# A nanobody interface on ribosomal protein bS18

The target is bS18, a protein of the small ribosomal subunit, here from Bradymonadales. Its site combines short helices with neighbouring loops and presents a mixture of hydrophobic, basic and acidic side chains. The binder is a 115-residue nanobody, numbered sequentially rather than by an antibody scheme. All structures and binding effects described here are computed predictions, not laboratory measurements.

Target sequence: MARSKYGRINWRRRRKIDPFDENPSWRIDYKNPELLKLFLTTTGKMLPARITGLSAKNQRRLRQAILRSRQIALLPHTTHKS

Starting nanobody: EVQLVESGGGLVQAGESLRLSCAASGSIAGAFLAGWYRQPPGKQREGVAAINLFEVLLYAESVKGRFAISKANAKNTVYLQMNSLRPEDTAVYYCKVILDGVTYWGQGTQVTVSS

Each step applies one or two swaps to the template, the best design so far, and is judged against it.

## The CDR3 and CDR1 loops

The first step, T103Y in CDR3, is predicted to be neutral. The binder's Thr103 only grazes the target's Arg15, Ile17 and Glu22. Tyrosine lies against Ile17, Pro19 and Glu22 and makes a main-chain hydrogen bond with Arg15. The added contact brings no clear gain, so threonine stays.

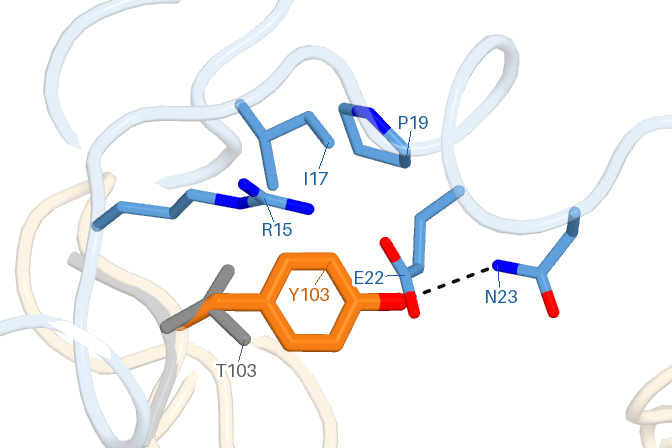
T103Y near target Arg15, Ile17, Pro19 and Glu22, with the old binder laid onto the new pose, the old side chain gray, the new one orange and target residues blue. Only one of the repeated predictions is pictured each time, with dashes for its possible hydrogen bonds; only those that persist from model to model count as bonds in the text.

F32S, in CDR1, is predicted to destabilize the complex. The binder's Phe32 rests on a largely hydrophobic patch formed by the target's Leu38, Phe39, Leu47, Ile51 and Thr52. Serine reaches only Ile51, hydrogen-bonding to its backbone, and the binder's Gly101 loses its own bond to that residue. A small polar group seems a poor substitute for the ring's broad nonpolar surface.

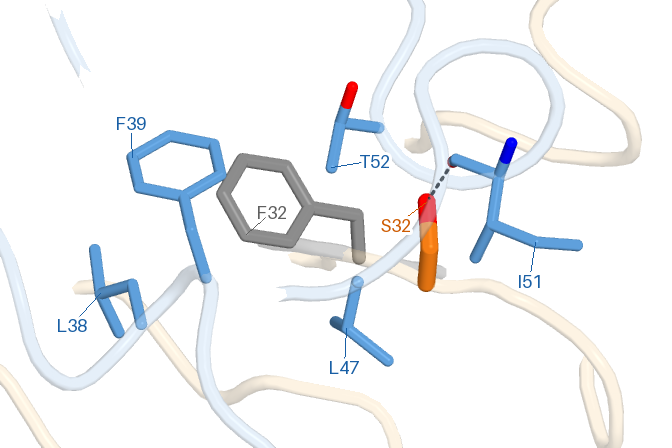
F32S beside target Leu38, Phe39, Leu47, Ile51 and Thr52.

G101K with Y104N, both in CDR3, comes out behind in the prediction. The binder's Gly101 forms main-chain hydrogen bonds with the target's Arg50 and Ile51, whereas lysine merely leans on Arg50. Asparagine gives up Tyr104's faint contact with target Arg13, and the binder's Phe32 leaves Leu38. The lost bonds are a plausible cause, though the two swaps are not separated.

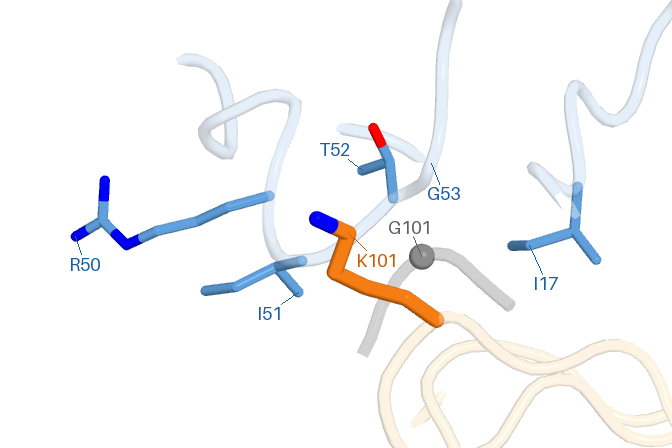
G101K with target Ile17, Arg50, Ile51 and Thr52.

## The target backbone at Leu38 and Arg50

Pairing N52I in CDR2 with D100L in CDR3 is predicted to be severely damaging. In the template, Asn52 touches the target's Leu38 and hydrogen-bonds to its backbone, while Asp100 makes only marginal contact. Isoleucine cannot supply that side-chain bond, but the variant has no reliable pose from which to read the cause.

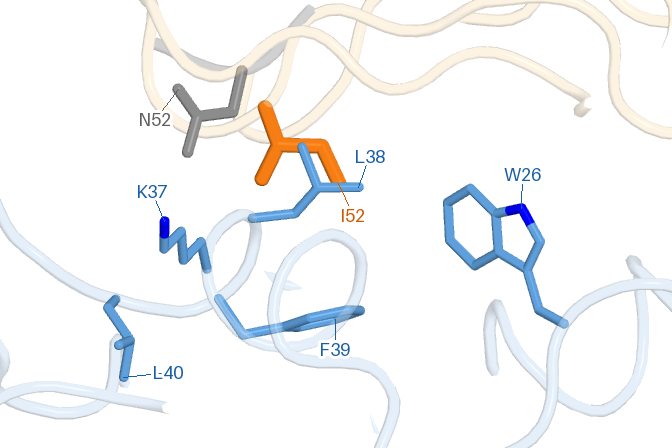
N52I laid onto the earlier design's pose, near target Lys37, Leu38 and Phe39.

With F32M and N52L, predicted binding is sharply reduced, and again the binder cannot be placed with confidence. The swaps remove both the ring on the hydrophobic patch and the amide that bonds to target Leu38. These two steps share the loss of the binder's Asn52, which suggests that it matters, although neither tests it alone.

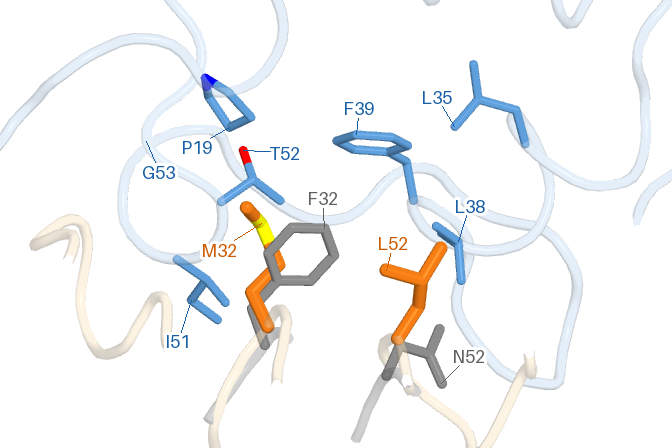
F32M and N52L laid onto the earlier design's pose, near target Leu38, Phe39 and Ile51.

G101H is predicted to be deleterious. Histidine touches the target's Lys16 in place of glycine's backbone bonds to Arg50 and Ile51, and the binder's Phe32 again loses Leu38. Having no side chain, glycine probably lets CDR3 bend and approach the target in a way that larger residues hinder.

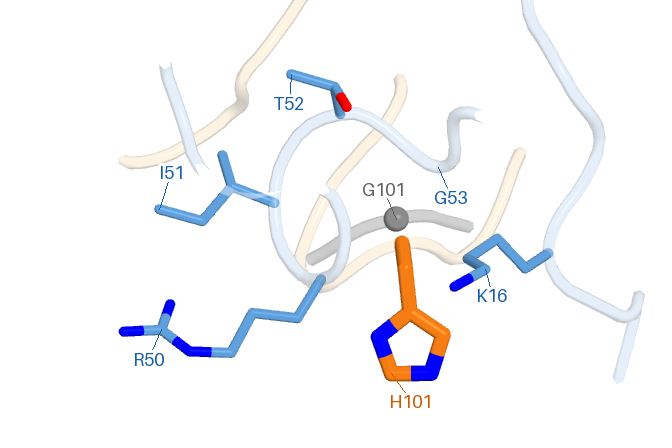
G101H among target Lys16, Arg50, Ile51 and Thr52.

## Around the hydrophobic patch

D100R comes out ahead in the prediction and becomes the template. The binder's Asp100 brushes the target's Lys16, Arg50 and Ile51, and arginine stays just as loosely near the last two. The contacts do not explain the gain, and simple charge matching would have favored aspartate on this basic surface.

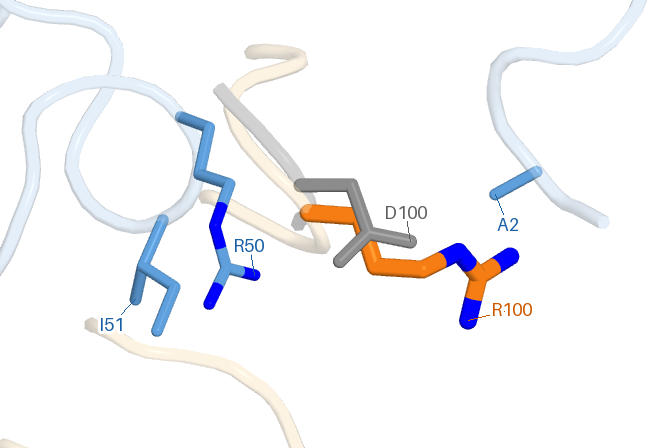
D100R near target Arg50 and Ile51.

Predicted binding is reduced by F32W. Tryptophan covers the same patch as phenylalanine and hydrogen-bonds to the backbone of target Ile51 and Thr52, but the pose shifts. The binder gains contacts with the target's Arg14, Glu22 and Asn23, while its Tyr37 and Ala50 lose hold of Trp26. The larger ring may fit only by displacing the rest of the interface.

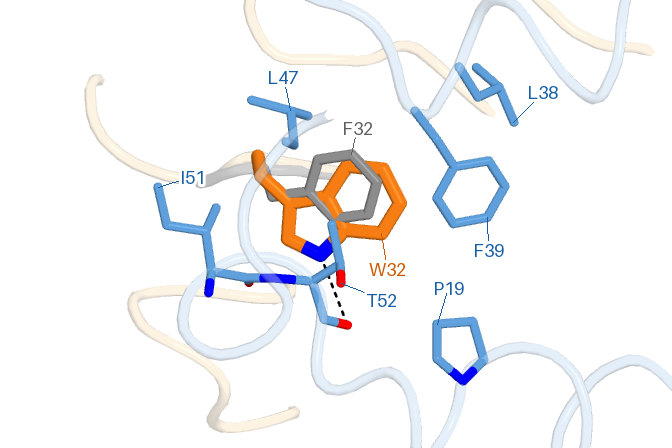
F32W against target Leu38, Phe39, Leu47, Ile51 and Thr52.

V56T, in CDR2, is predicted to be tolerated, with no clear change. Threonine has nearly valine's shape and keeps its contacts with the target's Lys37 and Leu38, while the binder's Phe54 picks up Leu47. Shape may count for more than polarity here. The template retains valine.

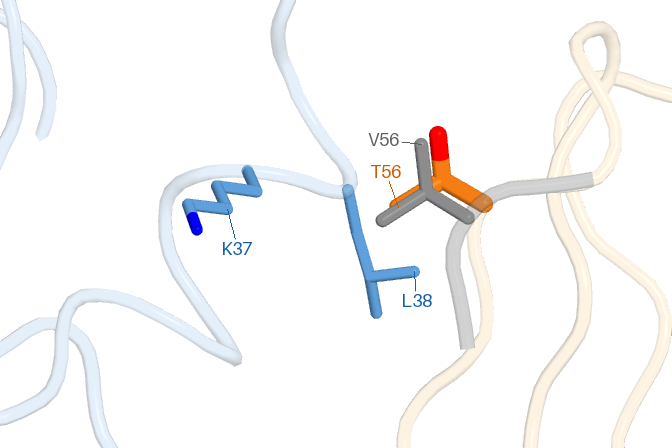
V56T beside target Lys37 and Leu38.

## The Trp26 face and the interface margins

A50W in CDR2, together with R100L, is predicted to stabilize the complex, and both swaps are carried forward. The binder's Ala50 touches only the target's Trp26, whereas tryptophan spans Trp26 and Asn23. Leu100 remains as peripheral as arginine was. The binder's Tyr37 gains a hydrogen bond to Asn23 and its Lys96 a salt bridge to Glu22, although Tyr37 leaves Trp26 and Phe32 leaves Leu38.

Better filling by the indole ring is a reasonable explanation, but neither swap is isolated. Since Leu100 is acceptable here, suspicion for the earlier N52I and D100L result falls more heavily on N52I.

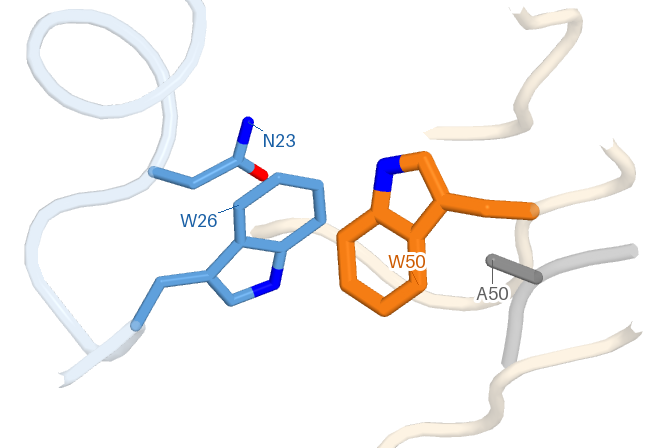
A50W next to target Asn23 and Trp26.

A31I leaves predicted binding unchanged and is not kept. Neither alanine nor isoleucine at this CDR1 position makes lasting contact with the target, so the extra hydrophobic surface apparently has no partner.

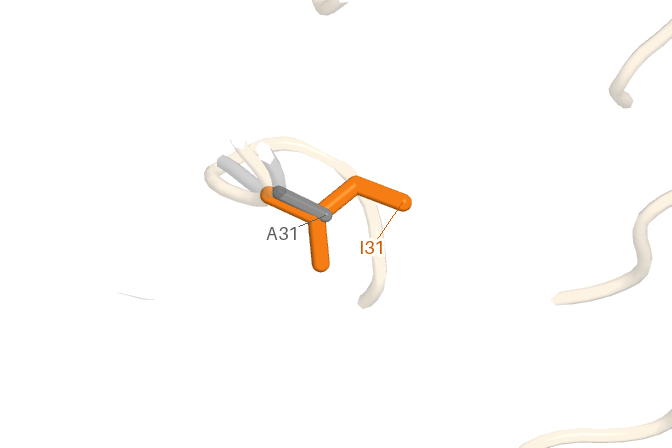
A31I, with no target residue close enough to be drawn.

T103E is predicted to be damaging. Glutamate keeps threonine's contact with the target's Ile17 but brings a negative charge close to Glu22. The binder's Ile98 loses Pro19, and its Gly101 loses the backbone bonds to Arg50 and Ile51. Repulsion between the carboxylates probably unsettles much of CDR3.

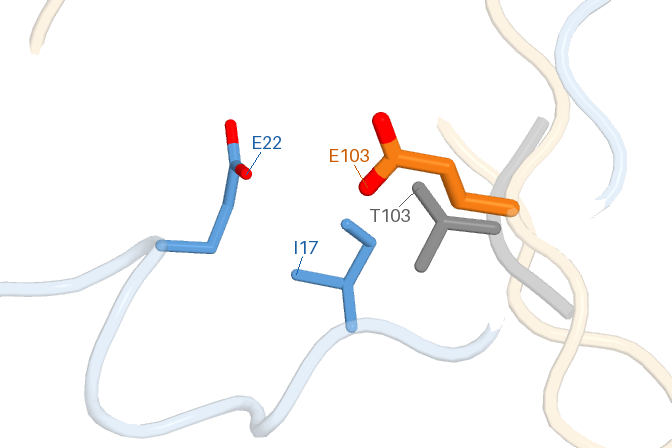
T103E near target Ile17 and Glu22.

L58V, in CDR2, comes out far behind in the prediction. The binder's Leu58 nestles among the target's Trp26, Glu34, Leu35 and Leu38, while valine, one carbon shorter, reaches only Leu38. Hydrophobic character alone appears insufficient without the length to fill this space.

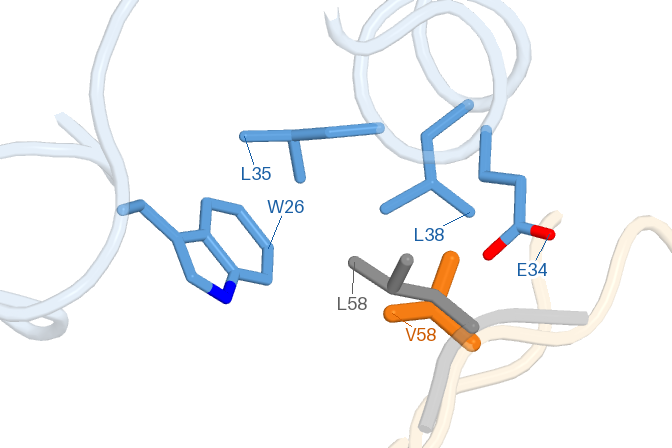
L58V among target Trp26, Glu34, Leu35 and Leu38.

## The carboxylate of Glu22

T103S is predicted to be beneficial and enters the template. The binder's Thr103 lies against the target's Ile17, whereas serine hydrogen-bonds to Glu22. Both residues carry a hydroxyl, but without the methyl group it may turn more freely toward the carboxylate.

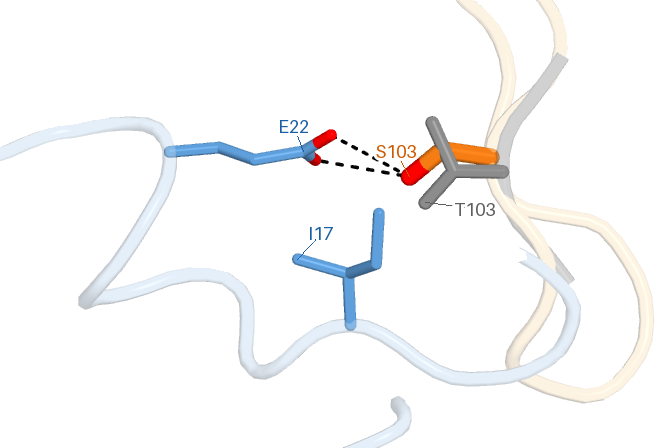
T103S with target Ile17 and Glu22.

Predicted binding falls with S103V. Valine touches the target's Ile17 and Glu22 but has no hydroxyl to offer, and the binder's Gly101 loses its bond to Arg50. As the earlier tyrosine also suggests, a well-placed hydrogen bond to Glu22 seems worth more here than added packing.

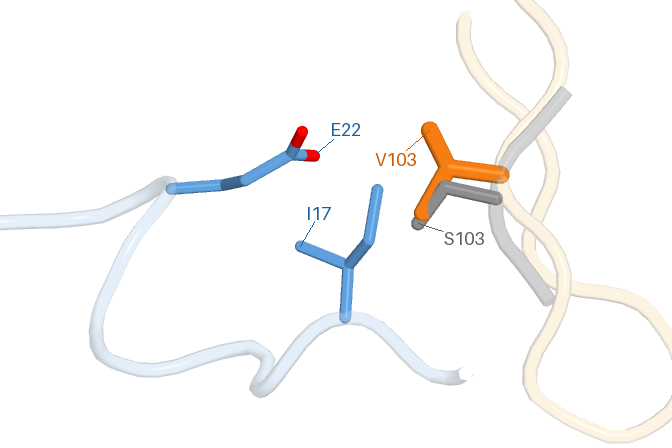
S103V with target Ile17 and Glu22.

## The Ile51 patch and the adjoining CDR3

F32L is predicted to be strongly deleterious. In this template the binder's Phe32 covers the target's Phe39, Leu47, Ile51 and Thr52, and leucine fails to reach Leu47. The binder's Leu33 gains contact with Trp26, but its Gly101 loses the bond to Ile51. The flat ring may both fill the patch and help position CDR3.

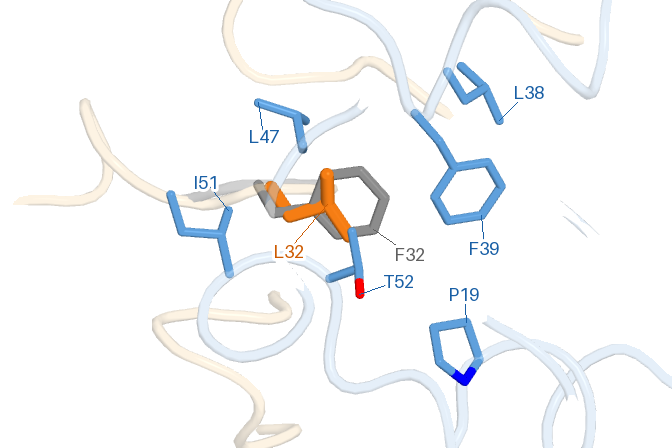
F32L beside target Phe39, Leu47, Ile51 and Thr52.

Combining F32I with G101Q is predicted to destabilize the complex markedly. Isoleucine retains only the target's Leu47 and Ile51. Glutamine exchanges glycine's main-chain pairing for contact with Lys16 and hydrogen bonds to the backbone of Ile17 and Arg50, and the pose shifts. Both positions are sensitive when altered alone, so either swap could contribute.

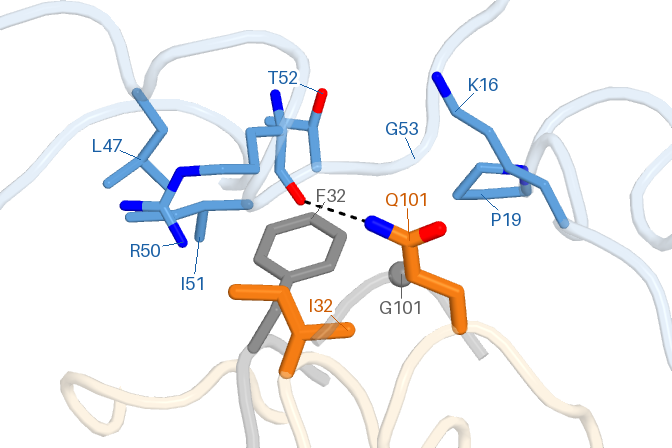
G101Q and F32I among target Lys16, Leu47, Arg50 and Ile51.

The pair F32Y and V56T comes out behind in the prediction. Tyrosine preserves phenylalanine's contacts and also touches the target's Leu38, hydrogen-bonding to its backbone. Thr56 behaves as before, with the binder's Phe54 again reaching Leu47. Because V56T alone was neutral in an earlier template, tyrosine is the likelier cause, though the contacts show no obvious defect.

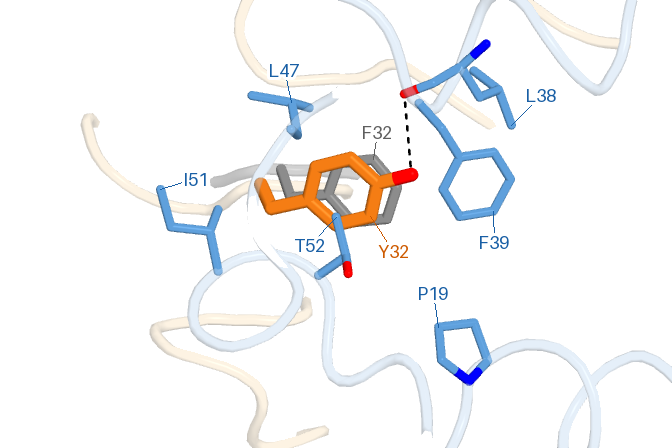
F32Y against target Leu38, Phe39, Leu47, Ile51 and Thr52.

L100V with S103E is predicted to be highly damaging. Val100, like leucine, makes only glancing contact. Glu103 touches the target's Ile17 but replaces serine's hydrogen bond with a like charge beside Glu22, and the binder again loses Ile98's contact with Pro19 and Gly101's backbone bonds. The resemblance to T103E points to repulsion, without excluding a contribution from valine.

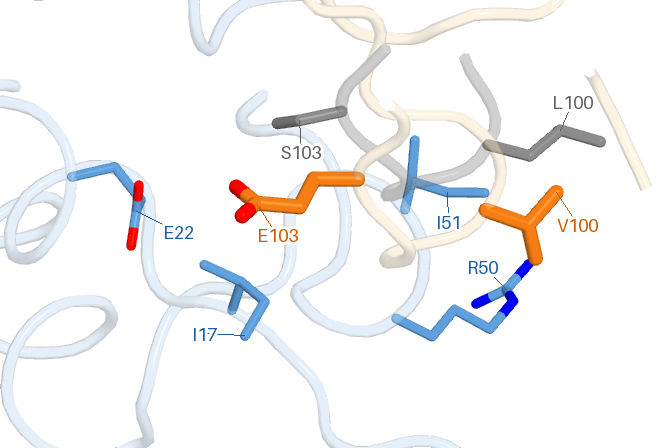
S103E and L100V near target Ile17, Glu22, Arg50 and Ile51.

## The assembled interface

The best design overall carries A50W, D100L and T103S. It comes out far ahead of the starting nanobody in the prediction, with a confidently modelled interface.

Final nanobody: EVQLVESGGGLVQAGESLRLSCAASGSIAGAFLAGWYRQPPGKQREGVAWINLFEVLLYAESVKGRFAISKANAKNTVYLQMNSLRPEDTAVYYCKVILLGVSYWGQGTQVTVSS

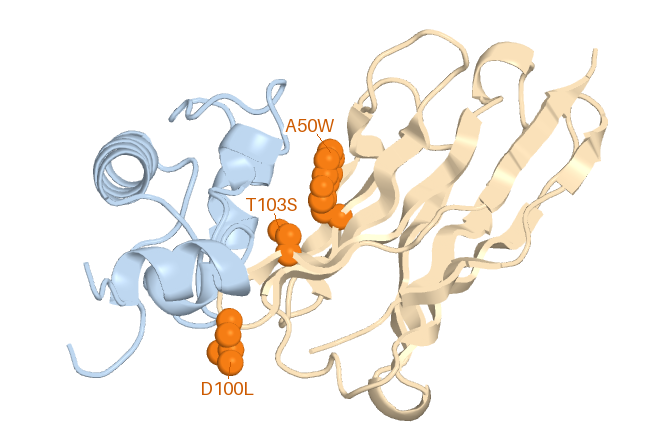
The whole final complex, with the target pale blue, the binder pale orange and side chains that differ from the start as orange spheres.

## What bS18 asks of a binder

The predictions favor closely fitted hydrophobic side chains in two regions. Binder position 32 does best with phenylalanine over the target's Phe39, Leu47, Ile51 and Thr52. Position 58 needs leucine's reach among Trp26, Glu34, Leu35 and Leu38. Nearby, tryptophan at binder position 50 covers Trp26 and hydrogen-bonds to Asn23 in the final model, though its benefit is seen only alongside Leu100.

The favored polar contacts come from small residues. The binder's Gly101 pairs with the backbone of target Arg50 and Ile51, and its Ser103 bonds to Glu22, which also forms a salt bridge with binder Lys96. Asn52, bonded to the backbone of target Leu38, is worth keeping, although that evidence comes from paired swaps. Binder positions 31 and 56 tolerate the modest changes tried, and position 100 accepts unlike side chains while making little contact.

The predictions disfavor an acidic residue facing Glu22, a large side chain in place of Gly101, a shorter one at position 58, and every replacement tried for Phe32. Extra contacts are no guarantee of stronger predicted binding, especially when they disturb those already in place.